The target is a bacterial flavin reductase like domain-containing protein.

Target sequence: MADFDDRAFRAALGQFCTGVVIATGTLDGEPAGFAAQSFSSLSLDPPLVMLCPAKSSTSWPKLRDSGAFCINILGENQRAVCDLFAQSGIDKFGGLDWRPGVTGSPVLSDVIAYIDCDLEQEHDAGDHTIAVGRVRDLQIVQPEQTPLLFFRGGYGRFDATA

Starting nanobody (VHH), numbered sequentially along the chain: EVQLVESGGGLVQPGGSLRLSCAASGFTFSDYFMSWVRQAPGKGLEWIGRISNDGDPIYNPSLESLVTISRDNSKNTLYLQMNSLRAEDTATYYCARYSWEGLGSRYYYGTSVWGQGTTVTVSS

The two are predicted to dock like this:
Amino acid sequence: MADFDDRAFRAALGQFCTGVVIATGTLDGEPAGFAAQSFSSLSLDPPLVMLCPAKSSTSWPKLRDSGAFCINILGENQRAVCDLFAQSGIDKFGGLDWRPGVTGSPVLSDVIAYIDCDLEQEHDAGDHTIAVGRVRDLQIVQPEQTPLLFFRGGYGRFDATA
Amino acid sequence: EVQLVESGGGLVQPGGSLRLSCAASGFTFSDYFMSWVRQAPGKGLEWIGRISNDGDPIYNPSLESLVTISRDNSKNTLYLQMNSLRAEDTATYYCARYSWEGLGSRYYYGTSVWGQGTTVTVSS
Repeated sequence: MADFDDRAFRAALGQFCTGVVIATGTLDGEPAGFAAQSFSSLSLDPPLVMLCPAKSSTSWPKLRDSGAFCINILGENQRAVCDLFAQSGIDKFGGLDWRPGVTGSPVLSDVIAYIDCDLEQEHDAGDHTIAVGRVRDLQIVQPEQTPLLFFRGGYGRFDATA
Repeated sequence: EVQLVESGGGLVQPGGSLRLSCAASGFTFSDYFMSWVRQAPGKGLEWIGRISNDGDPIYNPSLESLVTISRDNSKNTLYLQMNSLRAEDTATYYCARYSWEGLGSRYYYGTSVWGQGTTVTVSS
């Protein structure tokens, strides 16, 4: 048995600073999405990325069933967008500007970059899954914008002078 | 038993102001981020904003200029101040414990605890 609890686990993992992404998709004409830290590059050839949605997510099944998802990399001024997409059971898209990408998945306005993917595989991994996306299209939209960071449970910003 | 009870709703004229309250019990209020959401008749739930346990609010961008969220941890109470009310602000207003779906997030509290709601009607 591990001699640590959920709080200690989360505290240790929180020492790994990440960016923040919004994963989006469209099922039967209805957009859906959620905020995530568990995004990573995976492969150059073929071009693959990964995401680790929770099995308890109410949003991920909609993206999964659509067969696609778009990764929206948030900039430093998009904390409110992150908190919006972190909610369950609310209208996340009614007050936002967005357009469909090549997969039909929403590309959110003013993001740093997007990575629009077909869902290639999903692997069981405890209380989460590993979703593998095959990249169909990508673009750096705001090359001058710095990322929204998440560190020790709080939002941060990138400072390149260190 | 976890309970959230909203109050302060009622009839208000356009241009008016209203302050809603949410009394929390059955849990350690100061450990949780809290949210306000609303539902206009025949519409889906609209997120208004959330406030951290330290009192740092973040708002739905479309509502940011219209609302102020605050909390008093000594009274286990969450507040929503609304100004310059319009007919489209007619809705049932709910307080809720904030939840986040991401792995490793300190915002994740894994709960959908909601109050019963309080109705605000904006009408001449």

Nothing here is measured at the bench; all structures and binding effects are computational predictions.

## Step 1: S99I+G102D

Both substitutions are in the binder's CDR3, where S99 grazes target A86, Q87 and S88, and G102 just reaches target A35. Under S99I+G102D, the interface is predicted to become weaker.

The variant has no reliable placement on the target, so its contacts cannot explain the decline. A branched side chain at 99 or the loss of glycine's flexibility at 102 could disturb the loop, but their effects cannot be separated. The starting sequence remains the working design.

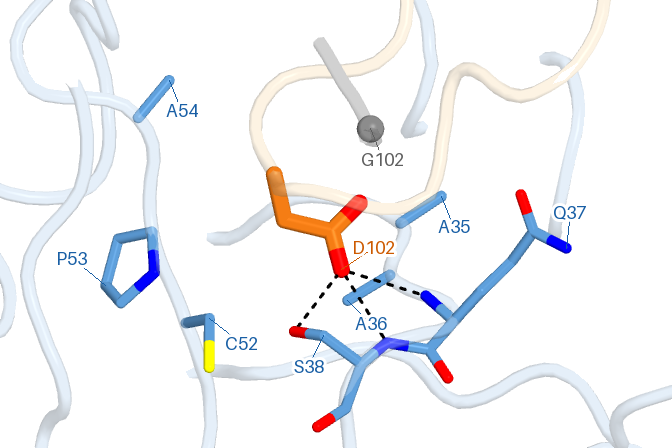
G102D near target A35, A36, Q37 and S38, with the old side chain in gray, the new one in orange and target residues in blue. Only one of the repeated predictions is pictured each time, with dashes for its possible hydrogen bonds; the text follows the consensus of the predictions, so the two can differ.

## Step 2: I58E

I58, in the binder's CDR2, rests against target R79, A80, D83 and Y155. If I58E is made, the binder is expected to bind worse.

No dependable binding geometry emerges. Glutamate could in principle pair with target R79, but losing nonpolar packing and bringing a negative charge near target D83 probably cost more. I58 stays.

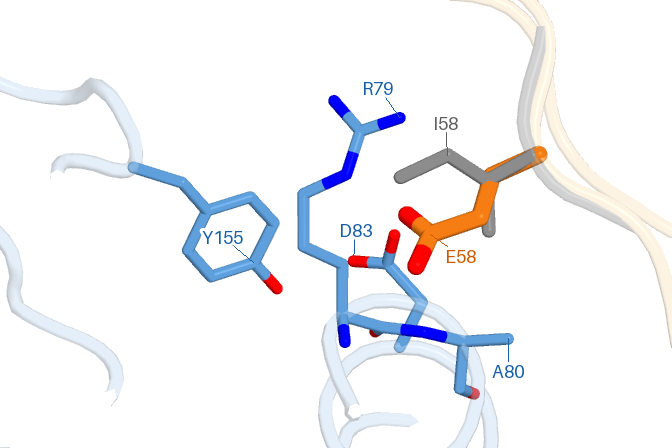
I58E overlaid on the earlier design's pose, beside target R79, A80, D83 and Y155.

## Step 3: G104W

Binder G104, in CDR3, makes only glancing contact with target Q37. G104W appears beneficial to predicted binding.

The new tryptophan packs against target L13. Elsewhere, binder W100 gains contact with target Y155, while binder E101 loses its hydrogen bond to target S57. The large indole ring likely covers nonpolar surface that glycine leaves open. G104W enters the working design.

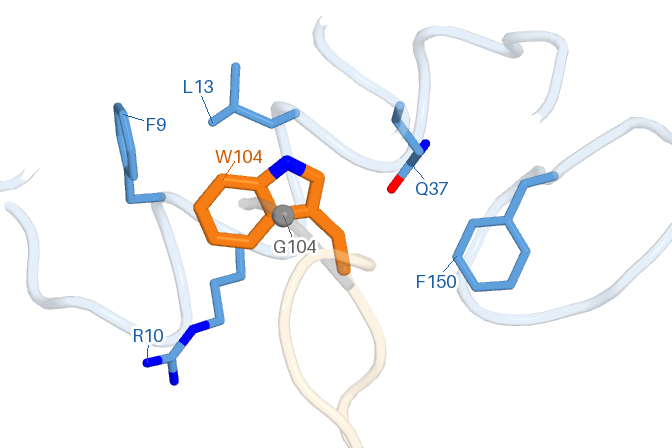
G104W with target F9, R10, L13, Q37 and F150.

## Step 4: Y98E+Y108W

In CDR3, binder Y98 hydrogen-bonds to target D83 and lies against both D83 and Q87; binder Y108 only brushes target G153. The predicted affinity of Y98E+Y108W shows a steep decline from the working design.

The bound arrangement is too uncertain to read. Replacing an aromatic hydrogen-bond donor with a carboxylate beside target D83 is a plausible cause, although the bulkier ring at 108 may contribute. Neither substitution is kept.

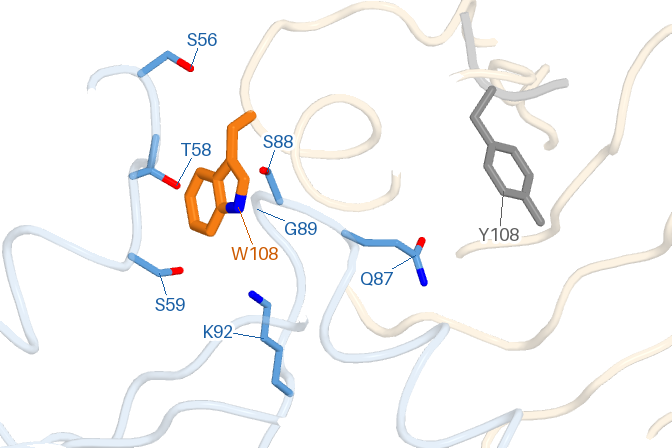
Y108W superimposed on the earlier design's pose, with target S56, T58, S59, Q87 and S88.

## Step 5: S99P

Binder S99, in CDR3, has only marginal contact with target Q87 in the working design. S99P versus the working design: stronger modelled binding.

Proline now packs against target Q87. Nearby, binder E101 gains packing on target A86 and a hydrogen bond to S88, and the backbone of binder G102 bonds to that of target Q37. Some contacts go: binder D56 loses its salt bridge to target R79, I58 its packing on target Y155, and Y98 a hydrogen bond to target D83. Proline restricts backbone rotation and may hold CDR3 in a shape that fits the target's loops. S99P is carried forward with G104W.

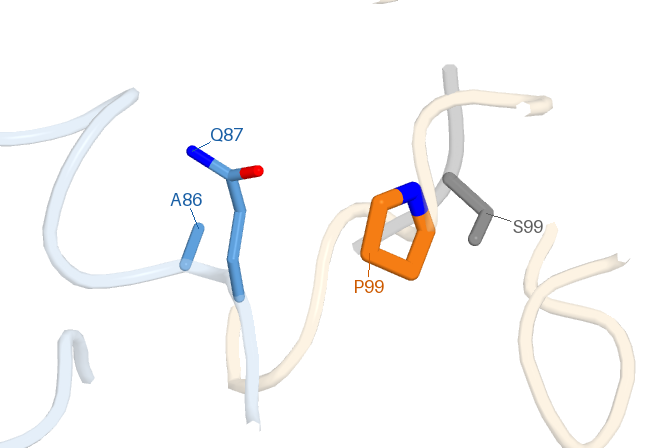
S99P beside target A86 and Q87.

## Step 6: R106S

Binder R106, in CDR3, lies against target F150 and G153 and hydrogen-bonds to the G153 backbone. Under R106S, the predicted interface becomes neither appreciably stronger nor weaker.

Serine only skims target R152 and G153. The arginine's contacts therefore seem to bring little net benefit, perhaps because ordering a long, charged side chain has its own cost. The working design keeps R106.

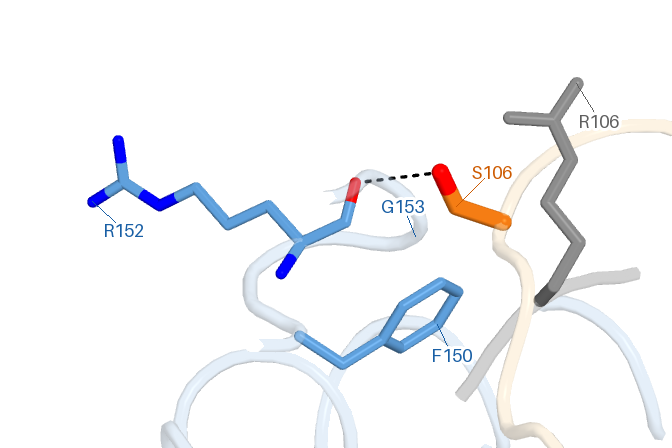
R106S near target F150, R152 and G153.

## Step 7: E101P

Binder E101, in CDR3, packs along target A86, Q87 and S88, with a backbone-to-backbone hydrogen bond to A86 and a hydrogen bond to S88. If E101P is made, the binder is predicted to bind far worse.

The binder shifts, leaving proline in faint contact with target Q37 and F150. Binder P99 comes off target Q87 and binder G102 loses its bond to target Q37, though binder L103 gains a backbone bond there. Proline has neither an amide hydrogen nor a polar side chain, and its ring probably forces an unsuitable bend here. E101 stays.

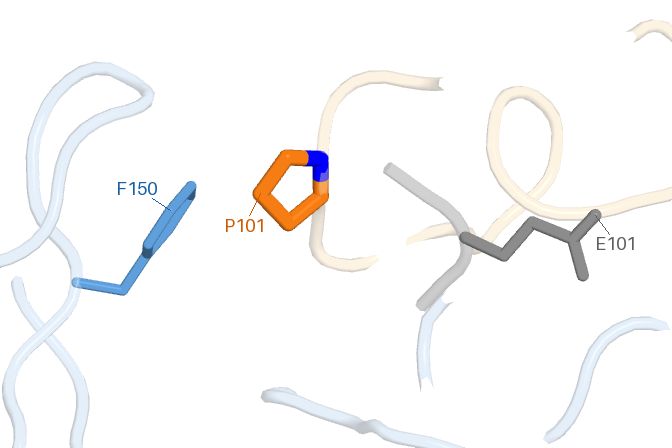
E101P near target F150, with the old binder laid onto the new pose.

## Step 8: L103G

Binder L103, in CDR3, nestles against target Q37, C82 and F150. L103G appears highly detrimental to computed binding.

The pose changes, and glycine merely grazes target R10, G14, F150 and G153. Binder E101 loses its hold on target A86, Q87 and S88, although binder I58 and Y98 regain contacts with target Y155 and D83, respectively. Leucine likely serves as a hydrophobic anchor that also positions its neighbours. L103 is retained.

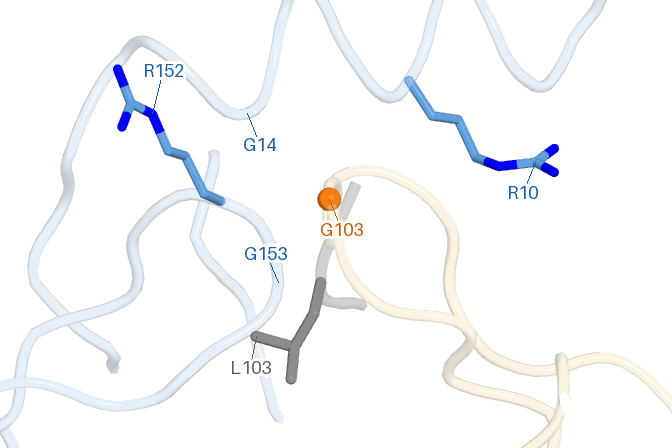
L103G with target R10, G14, R152 and G153, the old binder superimposed on the new pose.

## Step 9: S105L+R106L

In CDR3, binder S105 hydrogen-bonds to target Q37 through both backbone and side chain, while binder R106 contacts target F150 and G153. Predicted affinity for S105L+R106L declines from the working design.

In a shifted pose, L105 packs against target Q37 without those hydrogen bonds, and L106 finds no lasting partner. Binder R50 and Y98 lose packing on target D83, while the salt bridge from binder D56 to target R79 returns. Since R106S is tolerated, the loss of serine's polar bonding at 105 is a reasonable suspect, but this pair does not isolate it. Both substitutions are dropped.

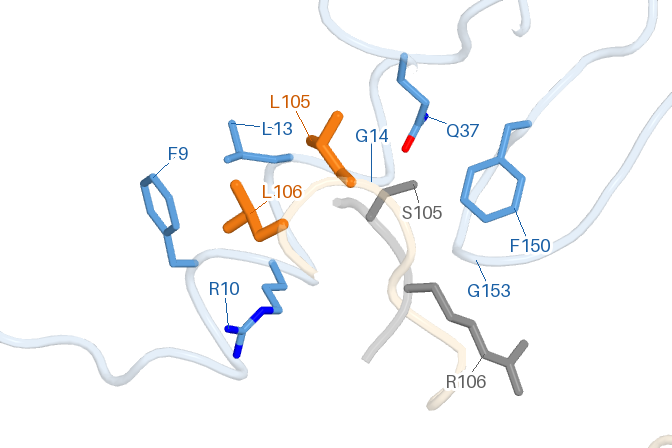
S105L+R106L among target R10, L13, Q37, F150 and G153.

## Step 10: W104H

Binder W104, in CDR3, packs against target L13 and Q37, hydrogen-bonds to target S38, and uses its backbone to bond with target R10 and Q37. W104H versus the working design: much weaker predicted binding.

The variant cannot be placed with confidence. Histidine is aromatic but smaller and more polar, so it probably cannot replace the indole's broad packing surface. W104 stays.

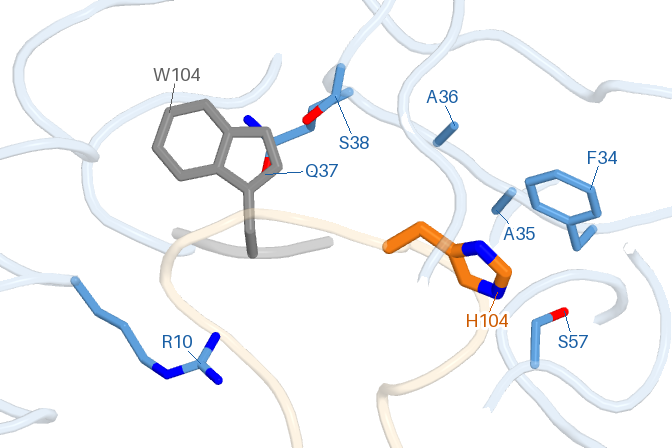
W104H overlaid on the earlier design's pose, near target R10, A35, Q37 and S38.

## Step 11: Y98M

Binder Y98, in CDR3, now hydrogen-bonds to the backbone of target D83 and packs against D83 and Q87. Under Y98M, the interface is expected to become much weaker.

Methionine packs against target A86 and Q87, but the bond to D83 is gone. Binder W100 leaves target F150 and Y155 for A86, and binder P61 loses target A80. New contacts, including a hydrogen bond from binder S35 to target Q87, apparently do not compensate. Tyrosine's rigid ring and hydroxyl may both grip the target and orient the adjoining loop. Y98 is retained.

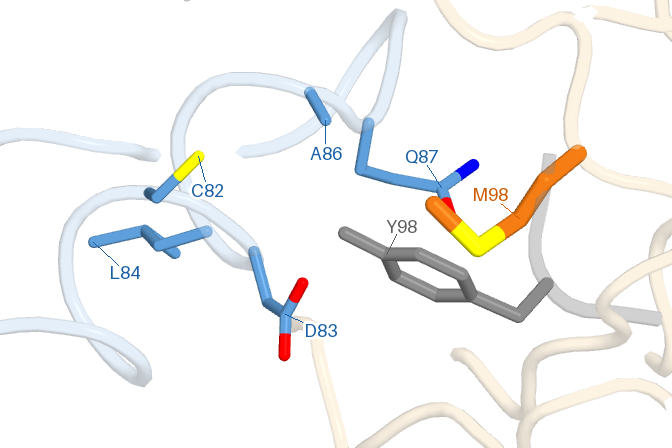
Y98M beside target C82, D83, L84, A86 and Q87.

## Step 12: R50Y+R106Q

Binder R50, in CDR2, packs against target D83 and forms a salt bridge with it. Binder R106, in CDR3, touches target F150 and G153. If R50Y+R106Q is made, modelled binding is far worse.

No trustworthy pose results. Tyrosine cannot supply the positive charge that complements target D83, which makes the lost salt bridge the likelier cause given the tolerance for R106S. An effect of glutamine cannot be excluded. The working design is unchanged.

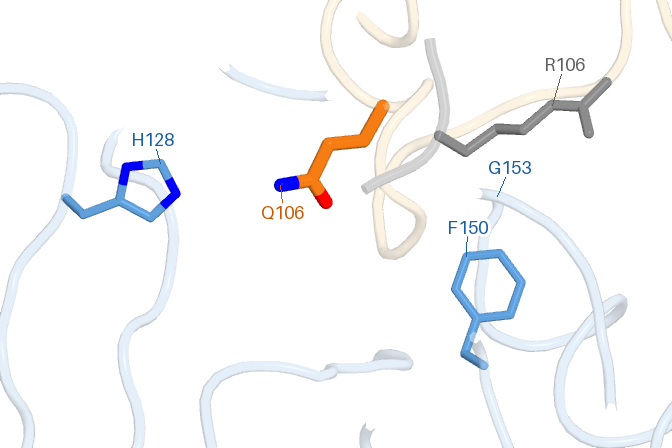
R106Q laid onto the earlier design's pose, with target H128, F150 and G153.

## Step 13: W104S

This substitution puts a small polar residue in place of the CDR3 tryptophan that contacts target R10, L13, Q37 and S38. W104S appears severely detrimental to predicted binding.

The binder moves, and serine scarcely reaches target Q37. Binder I58 gains packing on target D83 and Y155, but binder W100 loses target Y155, and binder E101 loses packing on target A86 and Q87. With glycine, histidine and serine all faring worse than tryptophan, position 104 seems to need a large, mostly nonpolar surface. W104 is kept.

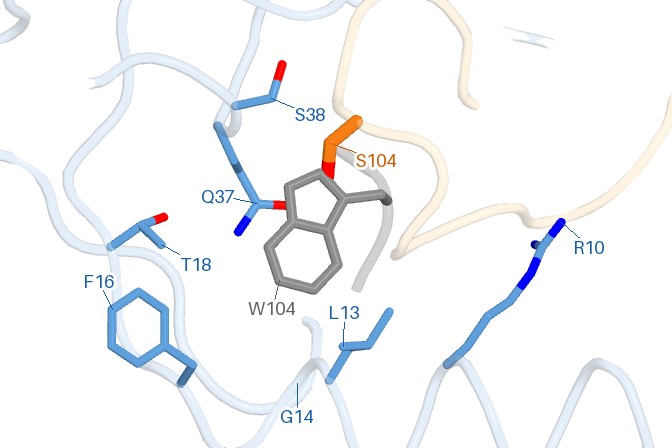
W104S with target R10, L13, G14, Q37 and S38.

## Step 14: R106H+T111K

Both sites are in the binder's CDR3. R106 packs against target F150 and G153 and bonds to the G153 backbone, whereas T111 has no persistent target contact. Computed affinity for R106H+T111K improves over the working design.

Histidine preserves the arginine's contacts, and lysine likewise finds no steady partner at 111. Binder S105 gains packing on target L13, while binder P61 loses target A80 and binder W104 loses its hydrogen bond to target S38. A compact ring may make the same contacts more cheaply, or lysine may act indirectly; the contacts do not settle which. Both substitutions join the working design.

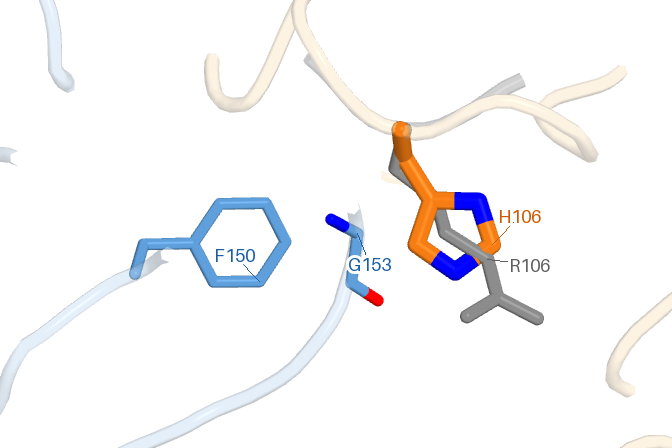
R106H beside target F150 and G153.

## Step 15: I58K+Y108E

Binder I58, in CDR2, rests on target R79 and A80, and binder Y108, in CDR3, on target R7. I58K+Y108E versus the working design: far weaker predicted binding.

The variant's position on the target is unresolved. Lysine may be repelled by target R79, and glutamate removes a ring that packs against target R7; either or both could be responsible. Neither is carried forward.

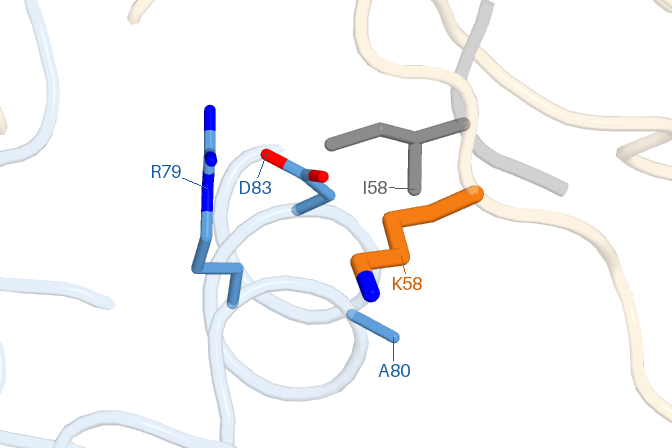
I58K near target R79, A80 and D83.

## Final design

The best design of the series carries S99P+G104W+R106H+T111K. It is predicted to bind far better than the starting nanobody, and its interface is modelled with confidence.

Final sequence: EVQLVESGGGLVQPGGSLRLSCAASGFTFSDYFMSWVRQAPGKGLEWIGRISNDGDPIYNPSLESLVTISRDNSKNTLYLQMNSLRAEDTATYYCARYPWEGLWSHYYYGKSVWGQGTTVTVSS

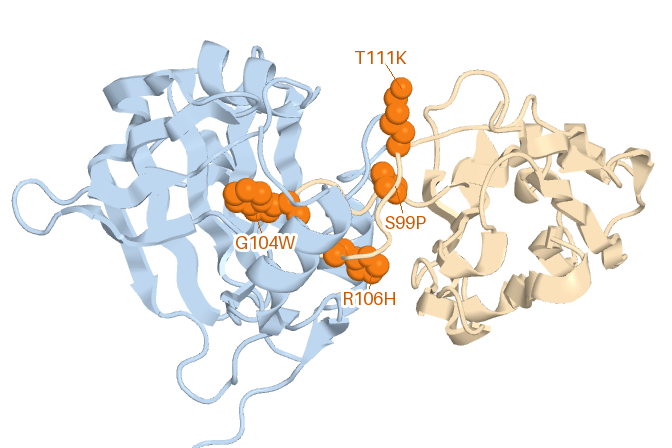
The whole final complex, with the target in pale blue, the binder in pale orange and side chains that differ from the start as orange spheres.

## What the predictions favor

Around the target helix bearing D83, the predictions favor a nonpolar isoleucine at binder position 58 and a tyrosine at 98, which offers both a ring and a hydrogen-bond donor. A positive partner for D83 at binder position 50 also looks useful, though it is varied only in a pair. Binder framework residues V37, L45, W47 and W114 surround target I90 in the model, but their contribution is untested.

CDR3 supplies much of the remaining interface. The favored binder has proline at 99 against target Q87, glutamate at 101 bonding with target A86 and S88, hydrophobic leucine at 103 against target V20, C82 and F150, and bulky tryptophan at 104 on target L13. Binder W100 covers target F150 and Y155, while small G102 and polar S105 hydrogen-bond to target Q37, though none of these is varied alone. Binder position 106 is more forgiving: serine is tolerated, and histidine is favored in combination with K111.

The changes to avoid in the binder, by these predictions, are charge at 58, loss of the tyrosine at 98, proline at 101, and smaller side chains at 103 or 104.